User: How can an antibody grip a surface where greasy side chains lie among both acids and bases? The target is a RelE/ParE family toxin from a type II toxin-antitoxin system of Fastidiosibacteraceae.

Target: MWEIKQTKEFESWYDELTEEKAIAITKKILVIEKIGNLATLKQGSKSLKKGLFELRDKEYGLRAYYCFHGAQIVLLLNGGDKNTKKQQEKDIKKARELLENIKRGYYEQAEVKQF

Starting Fv: VH: DVQLQESGPSLVKPSQTLSLTCSVTGDSRISKIGSWIRKFPGNRLEYMGFVRYDGTTNYNPSLKSRISITRDTSKNQYYLDLNSVTTEDTATYYCANGKEKYWGQGTLVTVSA VL: DIVLTQSPATLSVTPGNSVSLSCRASQSIGNKLHWYQQKSHESPRLLIKYASFRESGIPSRFSGSGSGTDFTLSINSVETEDFGMYFCQQRKSKNYTFGGGTKLEIK

In silico complex, binder last:
Amino acid sequence: MWEIKQTKEFESWYDELTEEKAIAITKKILVIEKIGNLATLKQGSKSLKKGLFELRDKEYGLRAYYCFHGAQIVLLLNGGDKNTKKQQEKDIKKARELLENIKRGYYEQAEVKQF
Amino acid sequence: DVQLQESGPSLVKPSQTLSLTCSVTGDSRISKIGSWIRKFPGNRLEYMGFVRYDGTTNYNPSLKSRISITRDTSKNQYYLDLNSVTTEDTATYYCANGKEKYWGQGTLVTVSA
Amino acid sequence: DIVLTQSPATLSVTPGNSVSLSCRASQSIGNKLHWYQQKSHESPRLLIKYASFRESGIPSRFSGSGSGTDFTLSINSVETEDFGMYFCQQRKSKNYTFGGGTKLEIK
Repeated sequence: MWEIKQTKEFESWYDELTEEKAIAITKKILVIEKIGNLATLKQGSKSLKKGLFELRDKEYGLRAYYCFHGAQIVLLLNGGDKNTKKQQEKDIKKARELLENIKRGYYEQAEVKQF
Repeated sequence: DVQLQESGPSLVKPSQTLSLTCSVTGDSRISKIGSWIRKFPGNRLEYMGFVRYDGTTNYNPSLKSRISITRDTSKNQYYLDLNSVTTEDTATYYCANGKEKYWGQGTLVTVSA
Repeated sequence: DIVLTQSPATLSVTPGNSVSLSCRASQSIGNKLHWYQQKSHESPRLLIKYASFRESGIPSRFSGSGSGTDFTLSINSVETEDFGMYFCQQRKSKNYTFGGGTKLEIK
């Protein structure tokens, strides 16, 4: 079982979701908690390369961006609703910025919380 | 599957330090976060805190001046030290793991002169 | 601290009937509410996580609902093994807190 943590960016996005949307994305996050990197073999998760992963909920058009930190942590970076290709590109750009902060050692200085 | 077992004294005198050990057997991946919870007489539960795999901690603010939770990953153990106890610390102490899916059986600690 | 208020304090029910247990938070906690059962002389048992997700091995007669501040644990067709204490727990804040509990007892 993997430890799931979240950034402030992810928490803010998640907390604004309607109940139905929160249930939908949480169901998929709990699969990652159970199987970790095998989630890319299941529906709803894919690699965006360079350590970034995308978790998708098709019913509500949700996307959560995450990475692995060490051998045992999944870090939820940010999320977005599918609106336009341009908005998705902004969300991915933000996710990569957050990932780079993690790689540079800002992980302990950033407020990451248990999910 | 994971099994947890609390050990330590059942009687502690006021002003002393309560020290307990949680021993974990089974799937080592589940031992990454070790937590302590206590149940007071009257069925009130209090989350005391936890220690992560890297040794960092999160403590209940009401206990922060008196509590220490540590771990020894080589022994699959983690520990509770509660300083300067009073009779109000009399409780059943549980260790738990896996976001409190797995619990020890609990140990009653009585603080009495 | 986030205070969780459980009601009723005691609930008497005849086996076979259904019940609902309430947990109310002093501020919004989203879906970061978890339900535990504790029978006499046993350790707590996780039933429901994130308000509505039943833990593996928990019978389907248990279900959870709610978000924000108002949460409900429902037990459909209570069985004799279900009697005991029920606690809600929030994990939204760093200081995880429990409700005061509801005692489910035979009528």

Advisor: It must cover nonpolar surface while giving polar groups partners. Every structure and outcome here is predicted, not measured. Numbering is sequential along each chain; antibody residues are marked heavy or light, and the rest are the target's. Each design modifies the reference, the best so far, and is compared with it.

User: What does heavy I33A/Y53M with light N31R do? Heavy I33 touches E3, heavy Y53 has no steady partner, and light N31 hydrogen-bonds to Y14.

Advisor: It brings a large predicted loss. No reliable pose emerges to explain it.

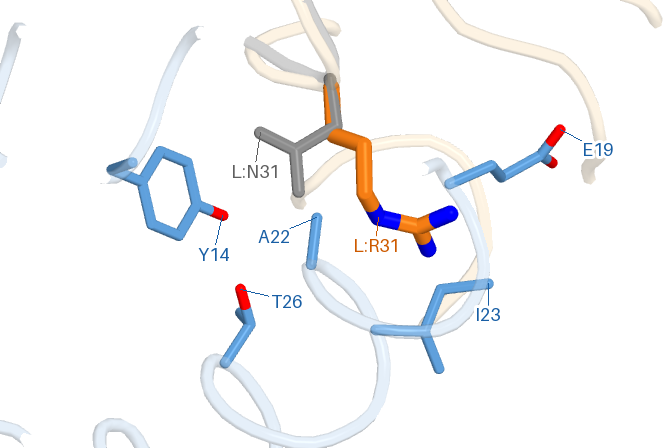
Light N31R is overlaid on the reference pose near Y14 and I23, with the old side chain gray, the new orange and target residues blue. Here and below, any dashes link polar atoms that lie close in one sampled model; a bond that most other predictions lack is treated as absent in the text.

User: And heavy I33M/Y53T with light N31R, at the same positions?

Advisor: The modelled interaction gets much weaker, again with an uncertain pose. The shared arginine is a suspect, but is never tested alone.

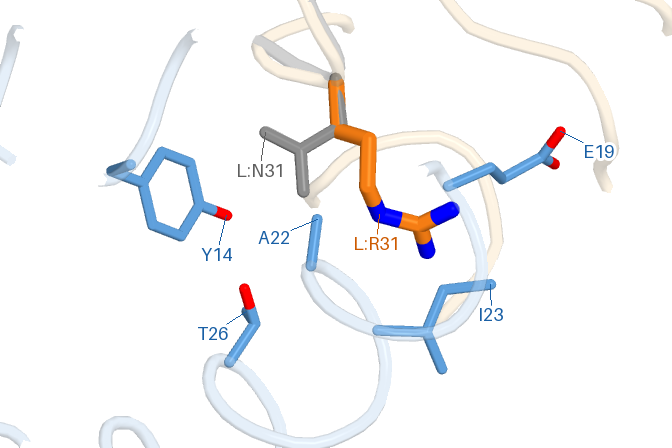
Light N31R is overlaid on the reference pose beside Y14, A22 and T26.

User: What about heavy Y53F with light K94D? Neither original residue makes steady contact.

Advisor: The predicted loss is large. The pose is unresolved, and the contacts offer no explanation.

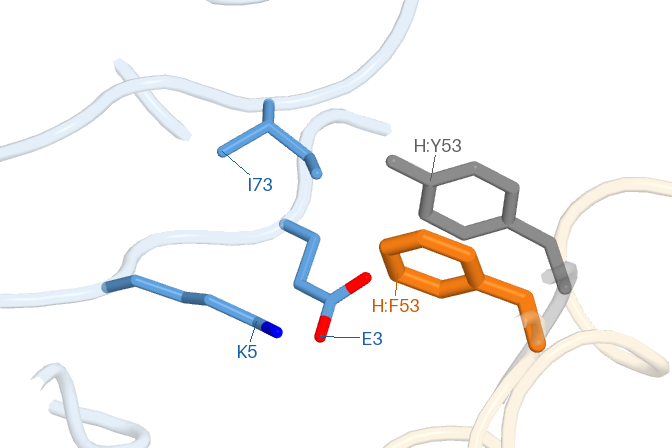
Heavy Y53F appears with E3, K5 and I73.

User: Take heavy K32A/Y53R/K99S with light K32Q. Heavy K32 touches Q72, heavy K99 salt-bridges to E33, and light K32 lies against F115.

Advisor: The modelled interaction becomes far weaker. Without a dependable pose, no single substitution can be blamed.

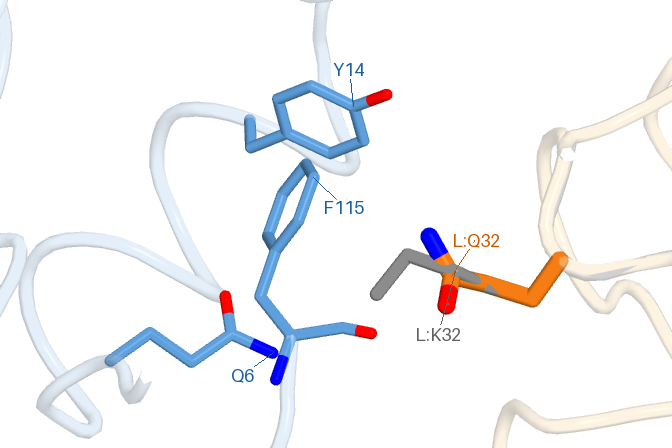
Light K32Q is overlaid on the reference pose near Q6, Y14 and F115.

User: How about heavy K99N with light N31I, replacing partners of E33 and Y14?

Advisor: A predicted gain makes this the reference. Heavy N99 hydrogen-bonds to E33, while light I31 rests on A22, I23 and T26, and light K32 picks up Y14. Isoleucine plausibly suits that largely nonpolar helical patch, though either substitution could be responsible.

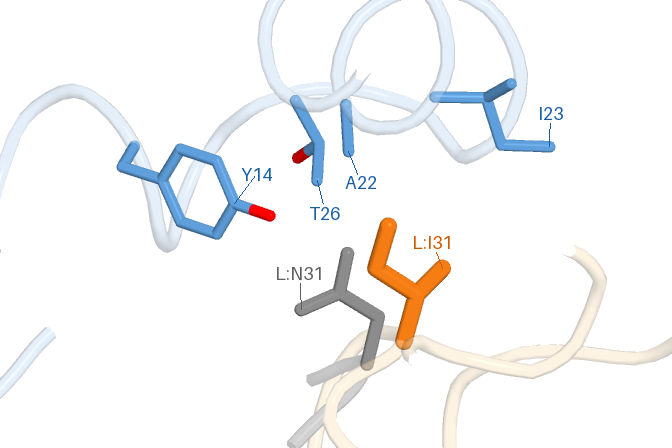
Light N31I is shown among Y14, A22, I23 and T26.

User: What of heavy I33S/R52D? Heavy I33 touches E3; heavy R52 pairs with E3, bonds to Q114 and sits near positive K5.

Advisor: The prediction is essentially unchanged, so the reference stays. Serine hydrogen-bonds to E3, and aspartate pairs with K5 but approaches E3, probably trading one repulsion for another.

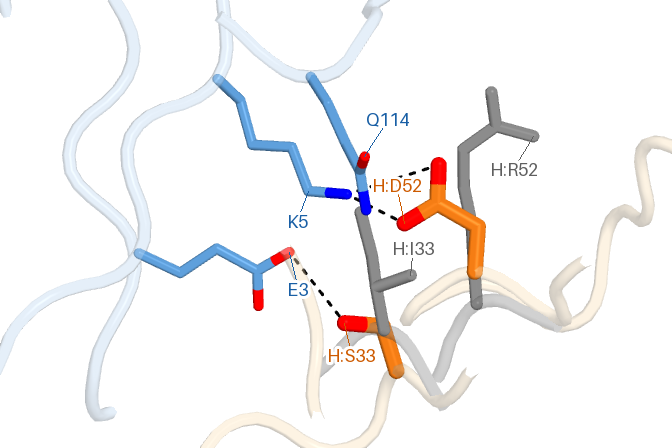
Heavy I33S/R52D appears near E3, K5 and Q114, with the reference overlaid on the new pose.

User: And heavy K32F/I33S, where the old residues touch Q72 and E3?

Advisor: That gives a large predicted loss. Serine bonds to E3, but phenylalanine finds no steady partner. The pose shifts, and heavy R52 and heavy N99 lose polar contacts, which may account for it.

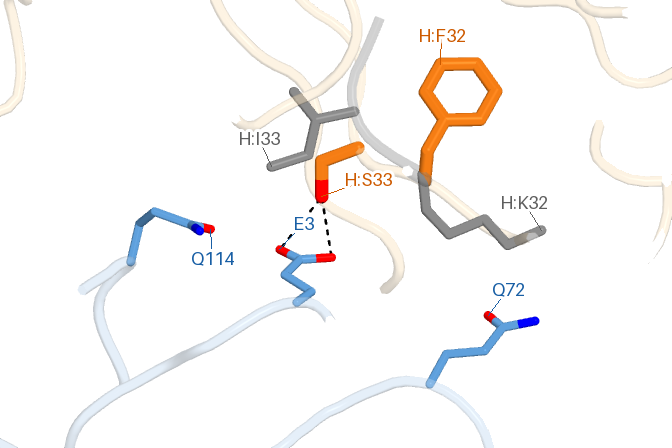
Heavy K32F/I33S is drawn with E3, Q72 and Q114.

User: Suppose that pair is extended to heavy I30T/K32F/I33S/K101Y. Heavy I30 grazes M1, and heavy K101 has no steady contact.

Advisor: The modelled interaction gets stronger, and all four carry forward. Heavy Y101 lies against M1 and E33 and hydrogen-bonds to the latter. A ring with a hydroxyl seems suited to this mixed surface, though its effect cannot be separated from heavy I30T.

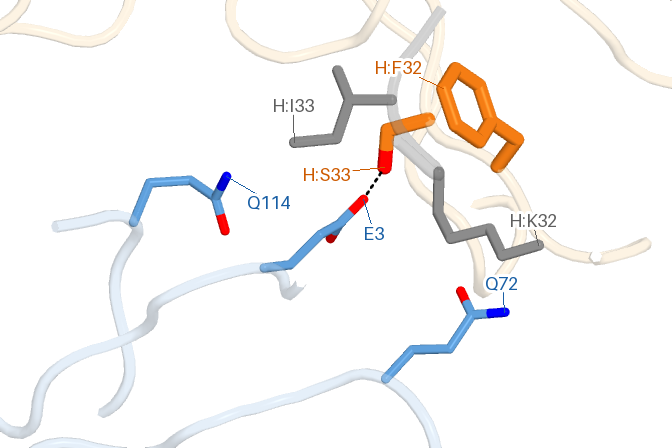
Heavy K32F/I33S is shown in this design beside E3, Q72 and Q114.

User: What happens with light K32Q/F53K? The lysine touches Y14 and F115; the phenylalanine covers I23, T26, K27 and L30.

Advisor: A large predicted loss follows. In a different pose, glutamine bonds to Y14 and the new lysine pairs with E33. These polar links apparently cannot replace the packing.

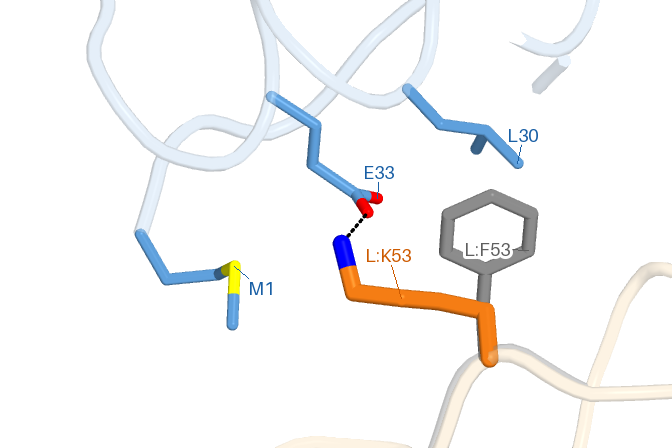
Light F53K appears with M1, L30 and E33, with the reference overlaid on the new pose.

User: Consider heavy R52D with light K94S/N95P. The arginine now contacts Q114, while neither light residue has a steady partner.

Advisor: This is a predicted gain and becomes the reference. Heavy D52 salt-bridges to K5 despite nearby E3, and heavy F50 meets Q114. The light substitutions make no steady contact but might shape their loop. Aspartate brings no gain in its earlier combination, so credit remains uncertain.

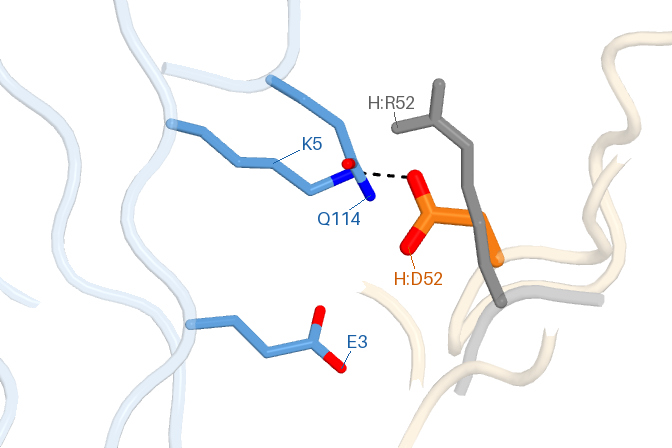
Heavy R52D is drawn beside E3, K5 and Q114.

User: And heavy S28G/F32S with light F53S/R91L? Heavy S28 lacks a partner, heavy F32 skims E3 and Q72, light F53 covers the helical patch, and light R91 bonds to Q114.

Advisor: The modelled interaction gets weaker. Heavy S32 bonds to E3, but light S53 only brushes K27 and L30, and light L91 hardly reaches F115. Losing the aromatic cover and the Q114 bond are plausible causes.

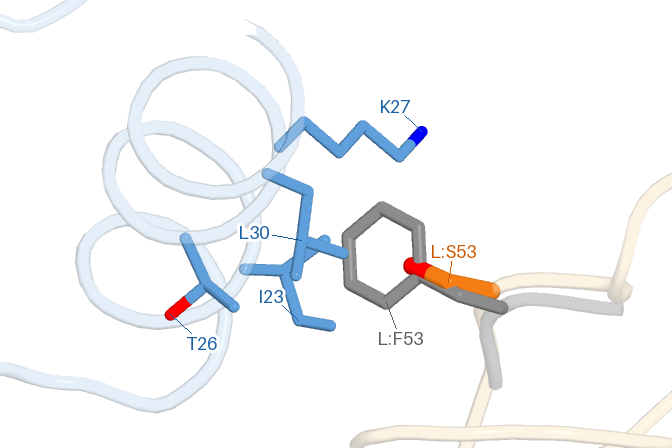
Light F53S is shown with I23, T26, K27 and L30.

User: How does heavy D52T/Y53I with light Y96H fare? The old residues respectively pair with K5, touch I73 and graze Q114.

Advisor: The prediction stays about level, and the reference stands. Threonine touches K5, isoleucine meets E3 and Q72, and histidine has no steady partner. Heavy D54 takes over the K5 salt bridge, perhaps compensating.

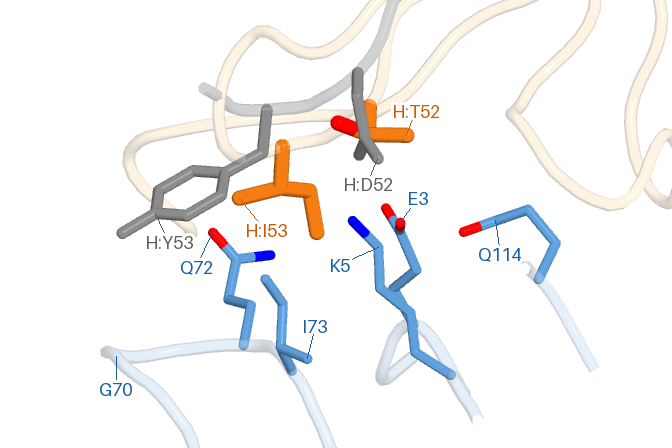
Heavy D52T/Y53I appears near E3, K5, Q72 and I73.

User: What about heavy D52S/Y101W with light Y96T, changing contacts with K5, M1, E33 and, marginally, Q114?

Advisor: There is no appreciable predicted change, so none is kept. Serine bonds to E3 and K5, heavy D54 pairs with K5, and threonine lacks a partner. Tryptophan retains the M1 contact and E33 hydrogen bond, apparently standing in for tyrosine.

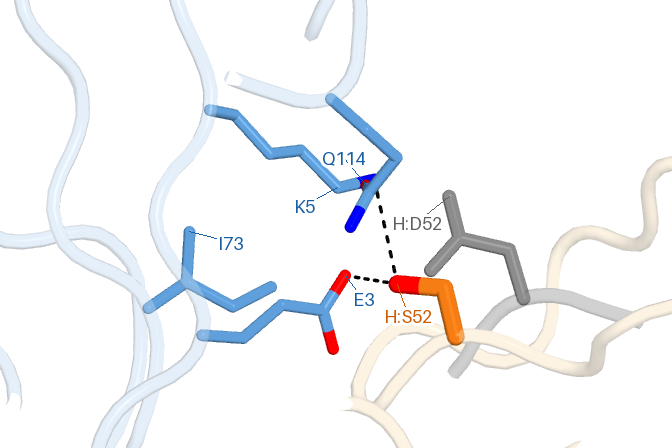
Heavy D52S is drawn with E3, K5, I73 and Q114.

User: Take heavy S28V/S33V with light K32T/Y50W. Heavy S28 is unengaged, heavy S33 bonds to E3, light K32 touches Y14 and F115, and light Y50 covers T26, L30 and F115.

Advisor: The result is a predicted loss. Tryptophan keeps tyrosine's partners, but heavy V33 touches E3 without hydrogen bonds and light T32 disengages. Those missing contacts may be the cost.

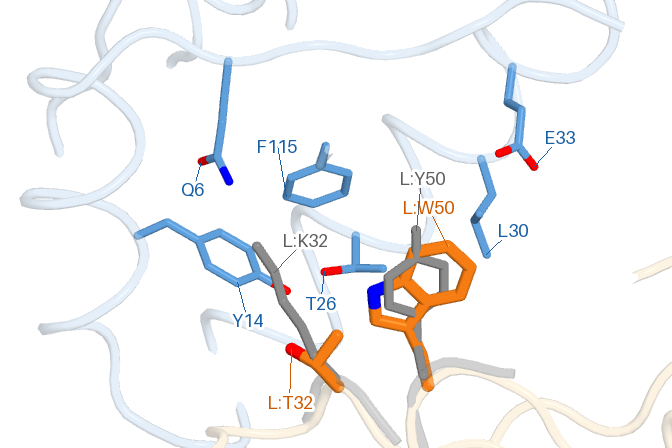
Light K32T/Y50W is shown near Y14, T26, L30 and F115.

User: And heavy S33R/G98N/N99W with light K92N? Heavy S33 bonds to E3, heavy G98 skims Q114, heavy N99 brushes M1 and E33, and light K92 pairs with D15.

Advisor: The modelled interaction gets much weaker. Arginine and tryptophan both meet Q114, heavy N98 grazes M1, and light N92 has no steady partner. Light K32 leaves F115 for D15, suggesting that added bulk and lost charge rearrange the interface.

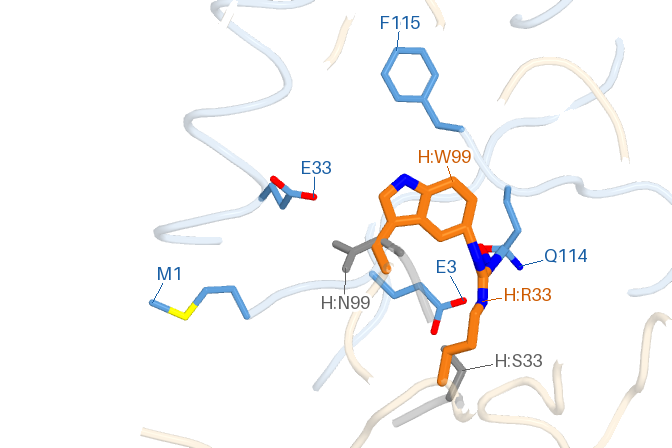
Heavy S33R/N99W appears with M1, E3, E33 and Q114.

User: Which design is best overall?

Advisor: It carries heavy I30T/K32F/I33S/R52D/K99N/K101Y and light N31I/K94S/N95P, for a large predicted gain over the start and a confidently modelled interface.

Final Fv: VH: DVQLQESGPSLVKPSQTLSLTCSVTGDSRTSFSGSWIRKFPGNRLEYMGFVDYDGTTNYNPSLKSRISITRDTSKNQYYLDLNSVTTEDTATYYCANGNEYYWGQGTLVTVSA VL: DIVLTQSPATLSVTPGNSVSLSCRASQSIGIKLHWYQQKSHESPRLLIKYASFRESGIPSRFSGSGSGTDFTLSINSVETEDFGMYFCQQRKSSPYTFGGGTKLEIK

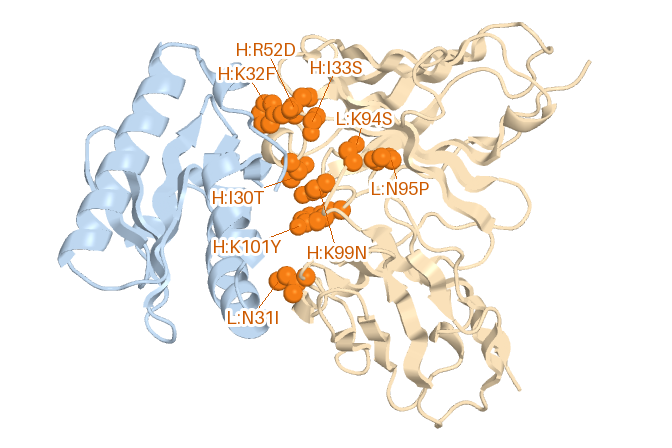
The final complex shows the target in pale blue, the binder in pale orange and substituted side chains as orange spheres.

User: So what does this target want?

Advisor: The predictions favor nonpolar cover from A22 to L30: aliphatic light I31, with aromatics at light 50 and 53. They also favor the long light K32 against Y14 and F115, and an aromatic hydrogen-bond donor at heavy 101 for M1 and E33.

Around these, the preferred pattern is a small hydroxyl at heavy 33 for E3, an acid at heavy 52 or 54 for K5, light R91 for Q114, and lysines at light 49 and 92 for E33 and D15.

Predicted losses accompany polar replacements of light F53, shorter residues at light 32, and added bulk at heavy 33 and 99 together. Because the substitutions come in groups, each of these preferences remains an inference.